Student: The target is the tRNA threonylcarbamoyladenosine biosynthesis protein TsaE from Nevskiaceae.

Target sequence: MIPAARQTLIRALPDSAATEALGAELAPLLRRQPGGMIWLEGDLGAGKTTLARALLRTLGVQGAVRSPTYTLVEPYELEGGLRILHLDLYRLAEPEELYGLSVLDEAPPAAWWLVEWPQRGQGVLPAPDLCLRLAADGEGRCAELELPAAWGAALAAGIGQSVL

Starting minibinder: SREERKKLFRRFLEMIQEFSEERGMPSGFLFFFLLSLFKRSEKDLEKLLDKYERAYARPLREYGYEDVESVFELMRELVEEYREFLRRQR

Here is the predicted structure of the unmutated complex.
């Protein structure tokens, strides 16, 4: 297997609906491999939770979805054996607290890590497969995505089904 | 000590990152194993290794990763080094 080349993509997000649409567009990528690391970066109010919620709901999560700021992690077991660990590290005191996660009591085959505030996990988190940076851009927001080039091609097509 | 444990974890993290980059493998596989390893006592290390070897072979092959044995060799190396670390802490 040859490592995929990486690229950076910029997306304008004029409103929260655009942020939700981006989350929905990213969701199918999580079914293309058994697991990975996603960083969601941005200040409070940048749209990280809105994007995470849209992504999770597109993959089949029901009910209310919010950042697990106090619980640290919220696990999801979805159709087809897809596992997602949604983390919010905003309140993380020490990166080493990640060793104590109860989800680690099992030995799951794979999982996606969806991590808000990943800088709080410095020294414990691996480099991400996908990094999204949400920032203000005029009256809306802008997303900067760093990802494998094949994923960027799928997003540019707008369907997430073809890989070059 | 706590500082020695932190240094060992960071070194292991660098090893799995380098391995994953060289092989085009998602970091999540080995990262979950790494965190699981650091949660365990010495008596549980062989059980952990056996469990991960059985659980990971099929998903790695389904991803298209042909050299599954090299992943298990890295896991064994990490377990042995962690076992040695734990023995030094006694």
């Amino acid at each position: 297997m040859i490592p995929a080349a990486r690229q950076t993509l910029i997306r304008a997000l004029p409103d929260s609906a655009a942020t939700e649409a981006l989350g929905a567009e990213l969701a199918p990528l999580l079914r293309r491999q058994p697991g990975g690391m996603i960083w969601l970066e941005g200040d409070l109010g940048a749209g990280k939770t809105t994007l995470a919620r849209a992504l999770l709901r597109t993959l089949g999560v029901q009910g209310a979805v919010r950042s697990p700021t106090y619980t640290l992690v919220e696990p999801y077991e979805l159709e087809g054996g897809l596992r997602i660990l949604h983390l919010d590290l905003y309140r993380l005191a020490e990166p080493e607290e990640l060793y104590g996660l109860s989800v680690l009591d099992e030995a799951p085959p794979a999982a996606w890590w969806l991590v808000e505030w990943p800088q709080r996990g410095q020294g414990v988190l691996p480099a991400p497969d996908l990094c999204l940076r949400l920032a203000a851009d005029g009256e809306g927001r802008c997303a900067e995505l760093e990802l494998p080039a094949a994923w960027g091609a799928a997003l540019a097509a707008g369907i997430g089904q073809s890989v070059l | 000590s706590r500082e020695e444990r932190k240094k060992l974890f960071r070194r292991f993290l660098e090893m799995i990152q380098e391995f994953s980059e060289e092989r085009g493998m998602p970091s999540g596989f080995l990262f979950f194993f790494l965190l699981s390893l650091f949660k365990r006592s010495e008596k549980d290390l062989e059980k952990l290794l056996d469990k991960y070897e059985r659980a990971y072979a099929r998903p790695l092959r389904e991803y298209g990763y042909e050299d599954v044995e090299s992943v298990f060799e890295l896991m064994r190396e990490l377990v042995e080094e962690y076992r040695e670390f734990l023995r030094r802490q006694r």

Tutor: Every structure and outcome here is computed, with nothing measured in a lab.

Student: The first round is K39I. The binder's K39 lies against target L104 and forms a salt bridge with D105. Which way is affinity predicted to shift?

Tutor: Sharply downward. I39 touches target Y99 and L104 but cannot pair with D105, and the binder's R2 loses its salt bridges too. The positive charge at 39 probably matters.

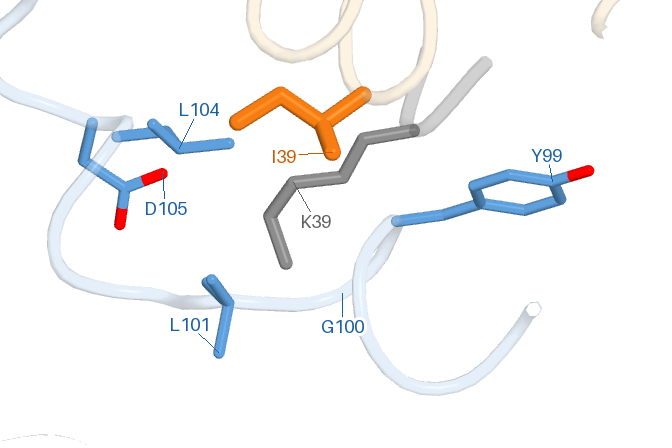
K39I beside target Y99, L104 and D105, with the old side chain gray, the new one orange and target residues blue. Only one of the repeated predictions is pictured each time, with dashes for its possible hydrogen bonds; the discussion ignores those that don't recur across predictions.

Student: Next, from the starting design again, is R2H/L35P. R2 pairs with target E94 and E96, while L35 nestles among L98, Y99, L104 and W113. Does this weaken or strengthen the modelled association?

Tutor: It weakens it greatly. H2 finds no lasting partner, and P35 only grazes target Y99. Proline likely disturbs the second helix and leaves a hydrophobic patch uncovered, though the mutations are not separated here.

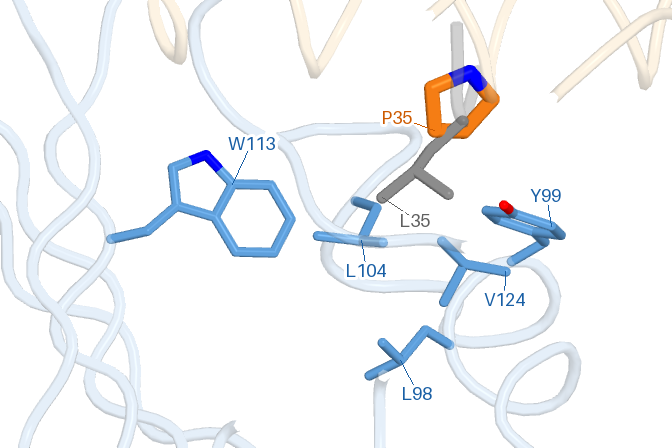
L35P with target L98, Y99, L104 and W113.

Student: The binder's P26 sits in a loop against target Q33 and G35. Does P26R improve predicted recognition?

Tutor: No, it worsens considerably. R26 forms a salt bridge with target D129 but also comes close to the target's positive R6. Repulsion, or losing proline's hold on the loop's shape, may outweigh the new pairing.

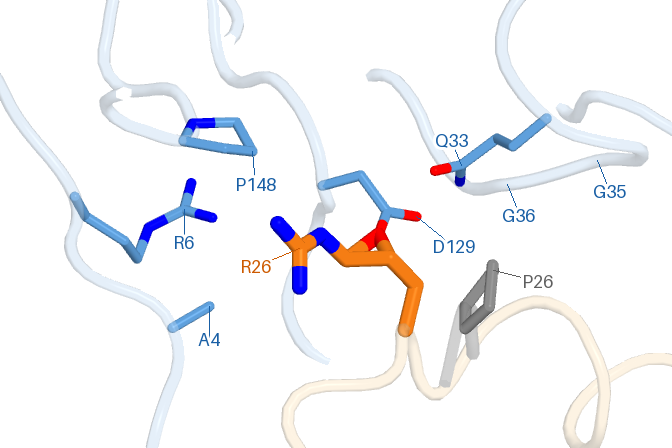
P26R with target R6, Q33, G35 and D129.

Student: L13, in the binder's first helix, rests on target V124, L125 and P126. What does L13T do to computed affinity?

Tutor: It reduces it a great deal. Of those residues, T13 reaches only P126. Threonine is probably too short and polar to cover this nonpolar loop.

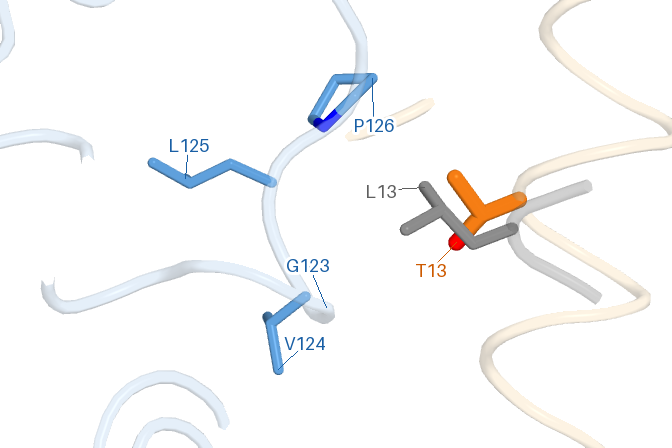
L13T with target V124, L125 and P126.

Student: Now R2K, replacing the arginine that pairs with target E94 and E96. In which direction is affinity expected to move?

Tutor: Neither; it is likely unchanged, and the starting design remains the running best. K2 makes no persistent contact with the target, which suggests those salt bridges contribute little.

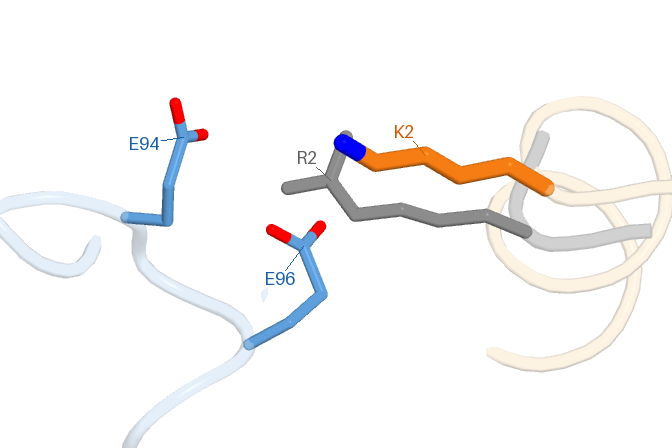
R2K with target E94 and E96.

Student: In R10Y/K39Y, the old R10 only brushes target G123, and K39 meets L104 and D105. Is the predicted association weaker or stronger?

Tutor: Weaker. Y10 hydrogen-bonds to target E96 and touches V124, while Y39 lies along Y99, G100, S102 and D105. Losing lysine's salt bridge could explain the drop, as with K39I, but Y10 may share the responsibility.

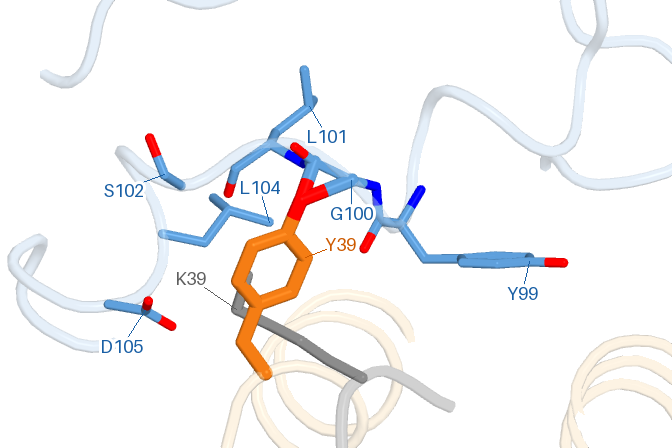
K39Y, from R10Y/K39Y, with target Y99, G100, S102 and D105.

Student: R23I/G64S changes a residue in the binder's first helix and one in a loop, neither in regular contact with the target. Does modelled recognition improve?

Tutor: No, it becomes far worse, and the binder can no longer be placed reliably on the target. Contacts do not explain this. Either mutation might unsettle the binder's own fold, for instance if the loop needs glycine's flexibility.

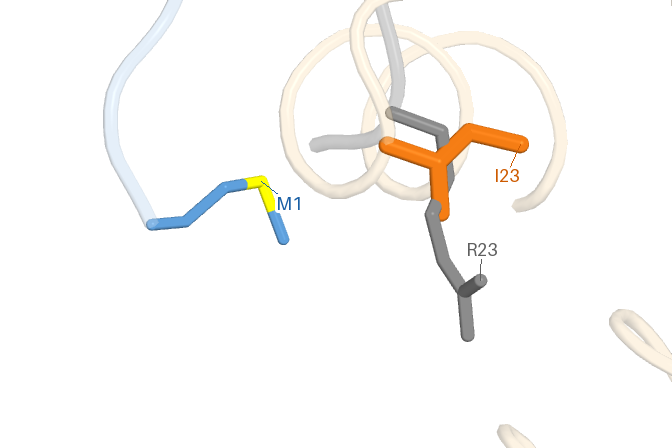
R23I, from R23I/G64S, with target M1.

Student: Then comes F9L/K39Y. The binder's F9 lies on target Y99 and V124, and K39 has its L104 contact and D105 salt bridge. What happens to predicted affinity?

Tutor: It falls steeply. L9 keeps the same partners, while Y39 touches only target Y99. The salt bridge is again missing, and leucine may fill the space less well than a ring, but I cannot divide the loss between them.

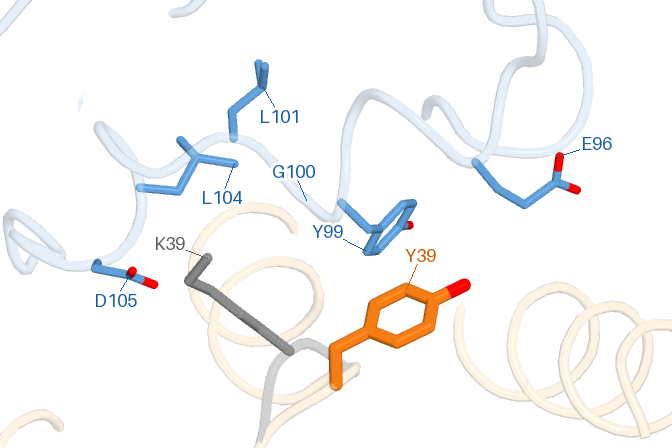
K39Y, from F9L/K39Y, with target Y99, L104 and D105.

Student: L13Q replaces the leucine covering target V124, L125 and P126. Does expected affinity go up or down?

Tutor: Down, by a lot. Q13 touches target V124 and hydrogen-bonds to the backbone of V124 and L125, but no longer covers P126. Together with L13T, this suggests that the site needs nonpolar bulk, which hydrogen bonds do not replace.

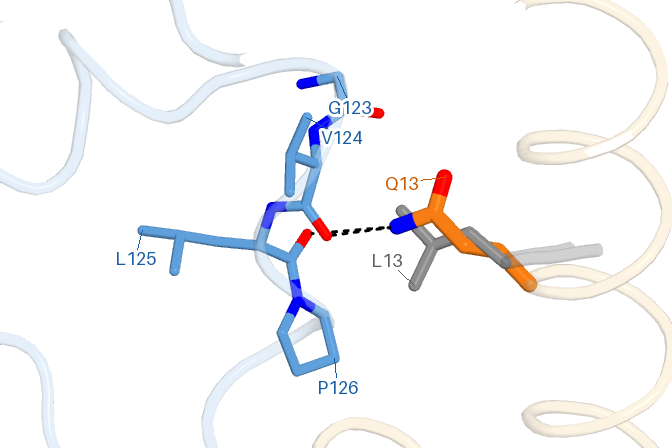
L13Q with target V124, L125 and P126.

Student: F38, in the binder's second helix, leans on target Y99. Does F38T weaken or strengthen the computed association?

Tutor: It weakens it. T38 has no sustained target contact, so the large ring probably helps by enclosing Y99. None of the mutations so far is carried forward.

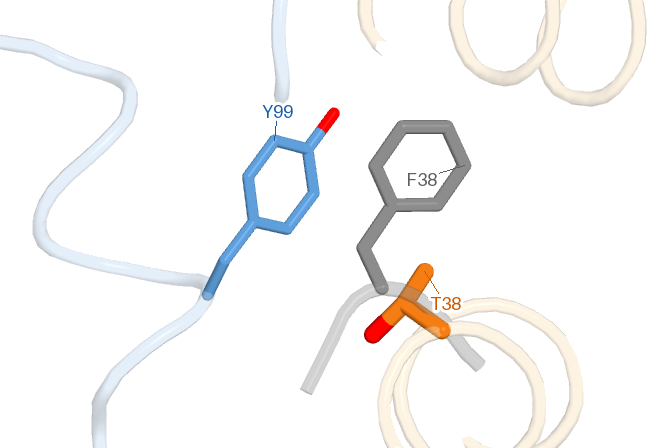
F38T with target Y99.

Student: Next is R2Q/Y52T. R2 pairs with target E94 and E96, and Y52, in the third helix, just skims P108. Is recognition predicted to improve?

Tutor: Yes, and this becomes the running best. Q2 stays clear of the target, T52 settles against P108, and the binder's R40 gains a hydrogen bond to the backbone of target D105. The smaller residue at 52 may let the helix seat better, though neither mutation is tested alone.

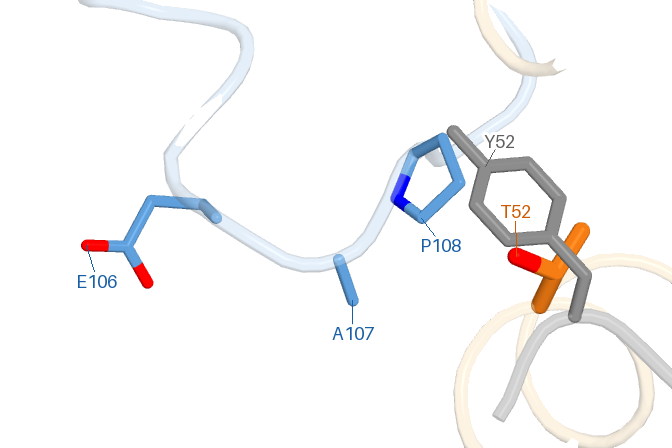
Y52T, from R2Q/Y52T, with target E106, A107 and P108.

Student: On that new background, the binder's F32 sits among target L85, V103, L104, P108, P109 and W113. What does F32M do to modelled affinity?

Tutor: It leaves it about the same, so F32 stays. M32 keeps target L85, P108 and W113 but loses the rest. A flexible hydrophobic chain seems an adequate substitute in this design, despite covering less.

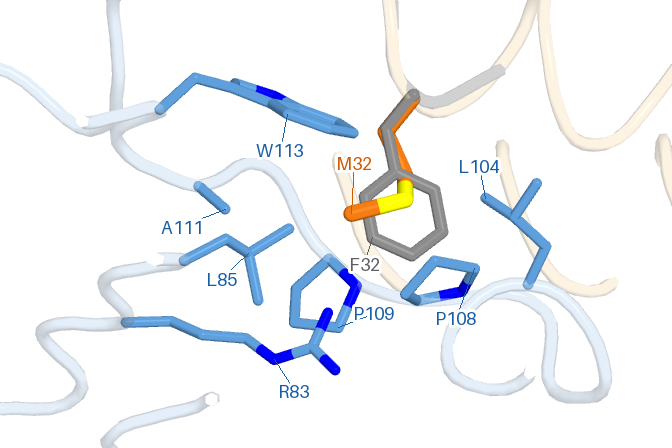
F32M with target L85, L104, P108, P109 and W113.

Student: K51E reverses a charge in the third helix, where the lysine touches target A107. Which way does predicted affinity go?

Tutor: Upward, and K51E joins R2Q/Y52T in the running best. E51 still touches A107 and forms no salt bridge with the target, so its own contacts do not explain the gain. The binder's Y56 now hydrogen-bonds to the backbone of target P109, and its Y65 reaches P34, so a small repositioning may be involved.

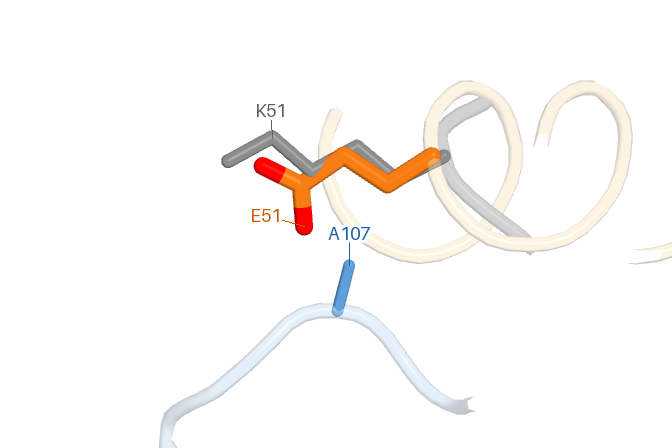
K51E with target A107.

Student: In this design K39 touches target G100 and L104, hydrogen-bonds to the L101 backbone and pairs with D105. Does K39R weaken or strengthen the expected association?

Tutor: It does neither, and lysine stays. R39 keeps the L104 contact and the D105 salt bridge, with its backbone hydrogen bond going to target G100 instead. That supports the idea that a long, positive side chain is what counts here.

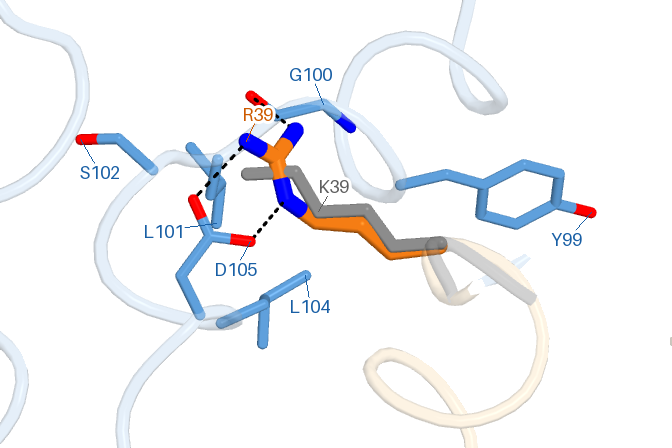
K39R with target G100, L101, L104 and D105.

Student: F32M comes up again, now alongside E51. F32 still contacts target L85, V103, L104, P108, P109 and W113. Does it improve computed recognition?

Tutor: No, this time recognition worsens, so F32 is retained. M32 misses target V103 and P109, and the binder's R40 loses a hydrogen bond to the backbone of target E106. Methionine covers less in both rounds, and the contacts do not clearly show why that costs something only here. Its effect apparently depends on the background.

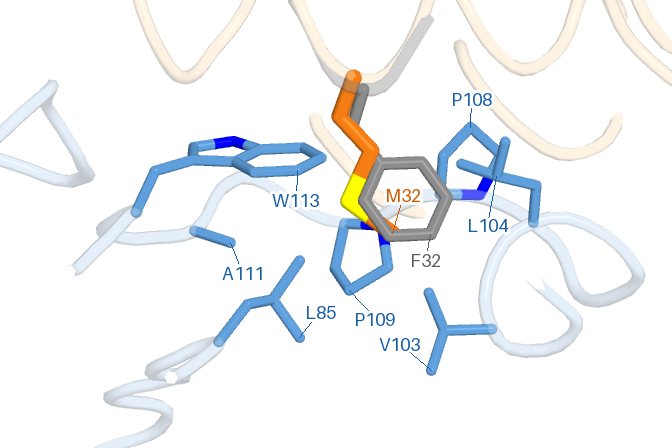
F32M in the E51 design, with target L85, V103, L104, P108, P109 and W113.

Student: What does F9H do to predicted affinity? The binder's phenylalanine rests against target Y99 and V124.

Tutor: It raises it, and F9H enters the running best. H9 stays against both residues while hydrogen-bonding to Y99 and to the backbone of V124. Histidine likely suits this spot because it keeps a flat ring and adds polar groups where the target has partners for them.

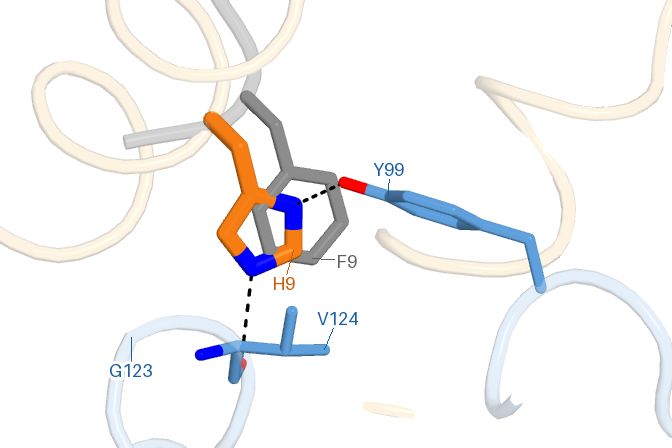
F9H with target Y99, G123 and V124.

Student: Now K39W, where the lysine lies along target Y99 and L104 and pairs with D105. In which direction is affinity expected to shift?

Tutor: Downward, so K39 remains. W39 makes only glancing contact with those residues and has no charge to offer D105. Every uncharged replacement here, alone or with another mutation, fares worse in the predictions, while arginine holds level.

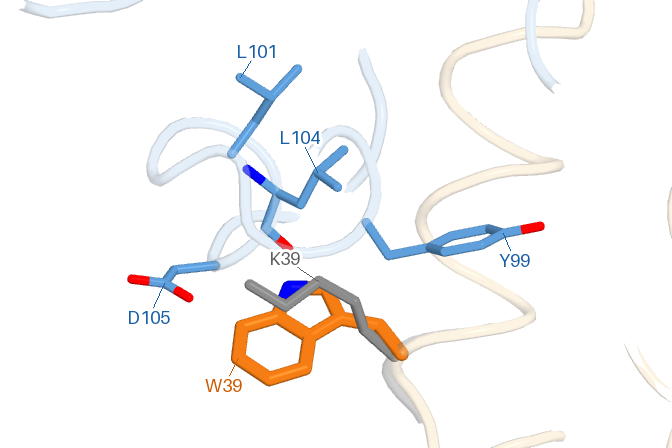
K39W with target Y99, L104 and D105.

Student: Which design is best overall?

Tutor: The one carrying R2Q/F9H/K51E/Y52T. It is predicted to bind far better than the starting design, and its interface is modelled with confidence.

Final sequence: SQEERKKLHRRFLEMIQEFSEERGMPSGFLFFFLLSLFKRSEKDLEKLLDETERAYARPLREYGYEDVESVFELMRELVEEYREFLRRQR

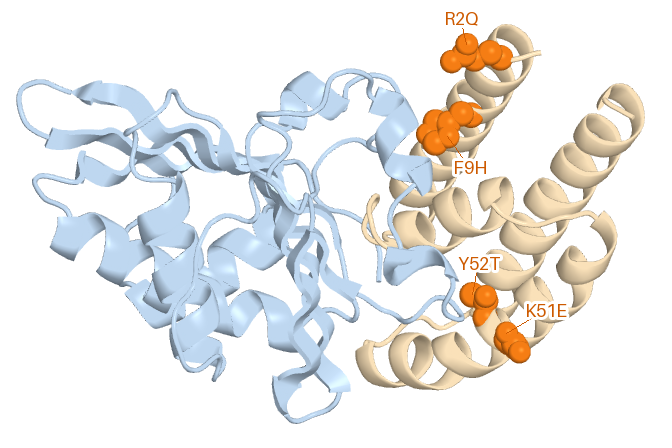
The whole final complex, with the target pale blue, the binder pale orange and side chains that differ from the start as orange spheres.

Student: So what does this target want from a binder?

Tutor: The predictions favor a hydrophobic center supplied by the binder's second helix. F31 covers target M37, W113 and V124 to P126, although it is never mutated. F32 fills the patch around L85, L104 and W113, more dependably than methionine. L35 lies on target Y99 and L104, and F38 sets a large ring against Y99. From the first helix, nonpolar L13 covers target L125 and P126.

Around that center, they favor well-placed polar groups: histidine at binder position 9 to hydrogen-bond with target Y99 and the V124 backbone, and lysine or arginine at 39 to pair with D105. Near target A107 and P108, they favor glutamate at 51 and a design with threonine at 52, whose gain comes together with R2Q. The salt bridges from position 2 appear dispensable.

They disfavor polar residues at 13, threonine at 38, uncharged residues at 39, and arginine in place of P26 near the target's R6. Proline at 35 and the R23I/G64S pair are also best avoided, although those results cannot be assigned to a single mutation.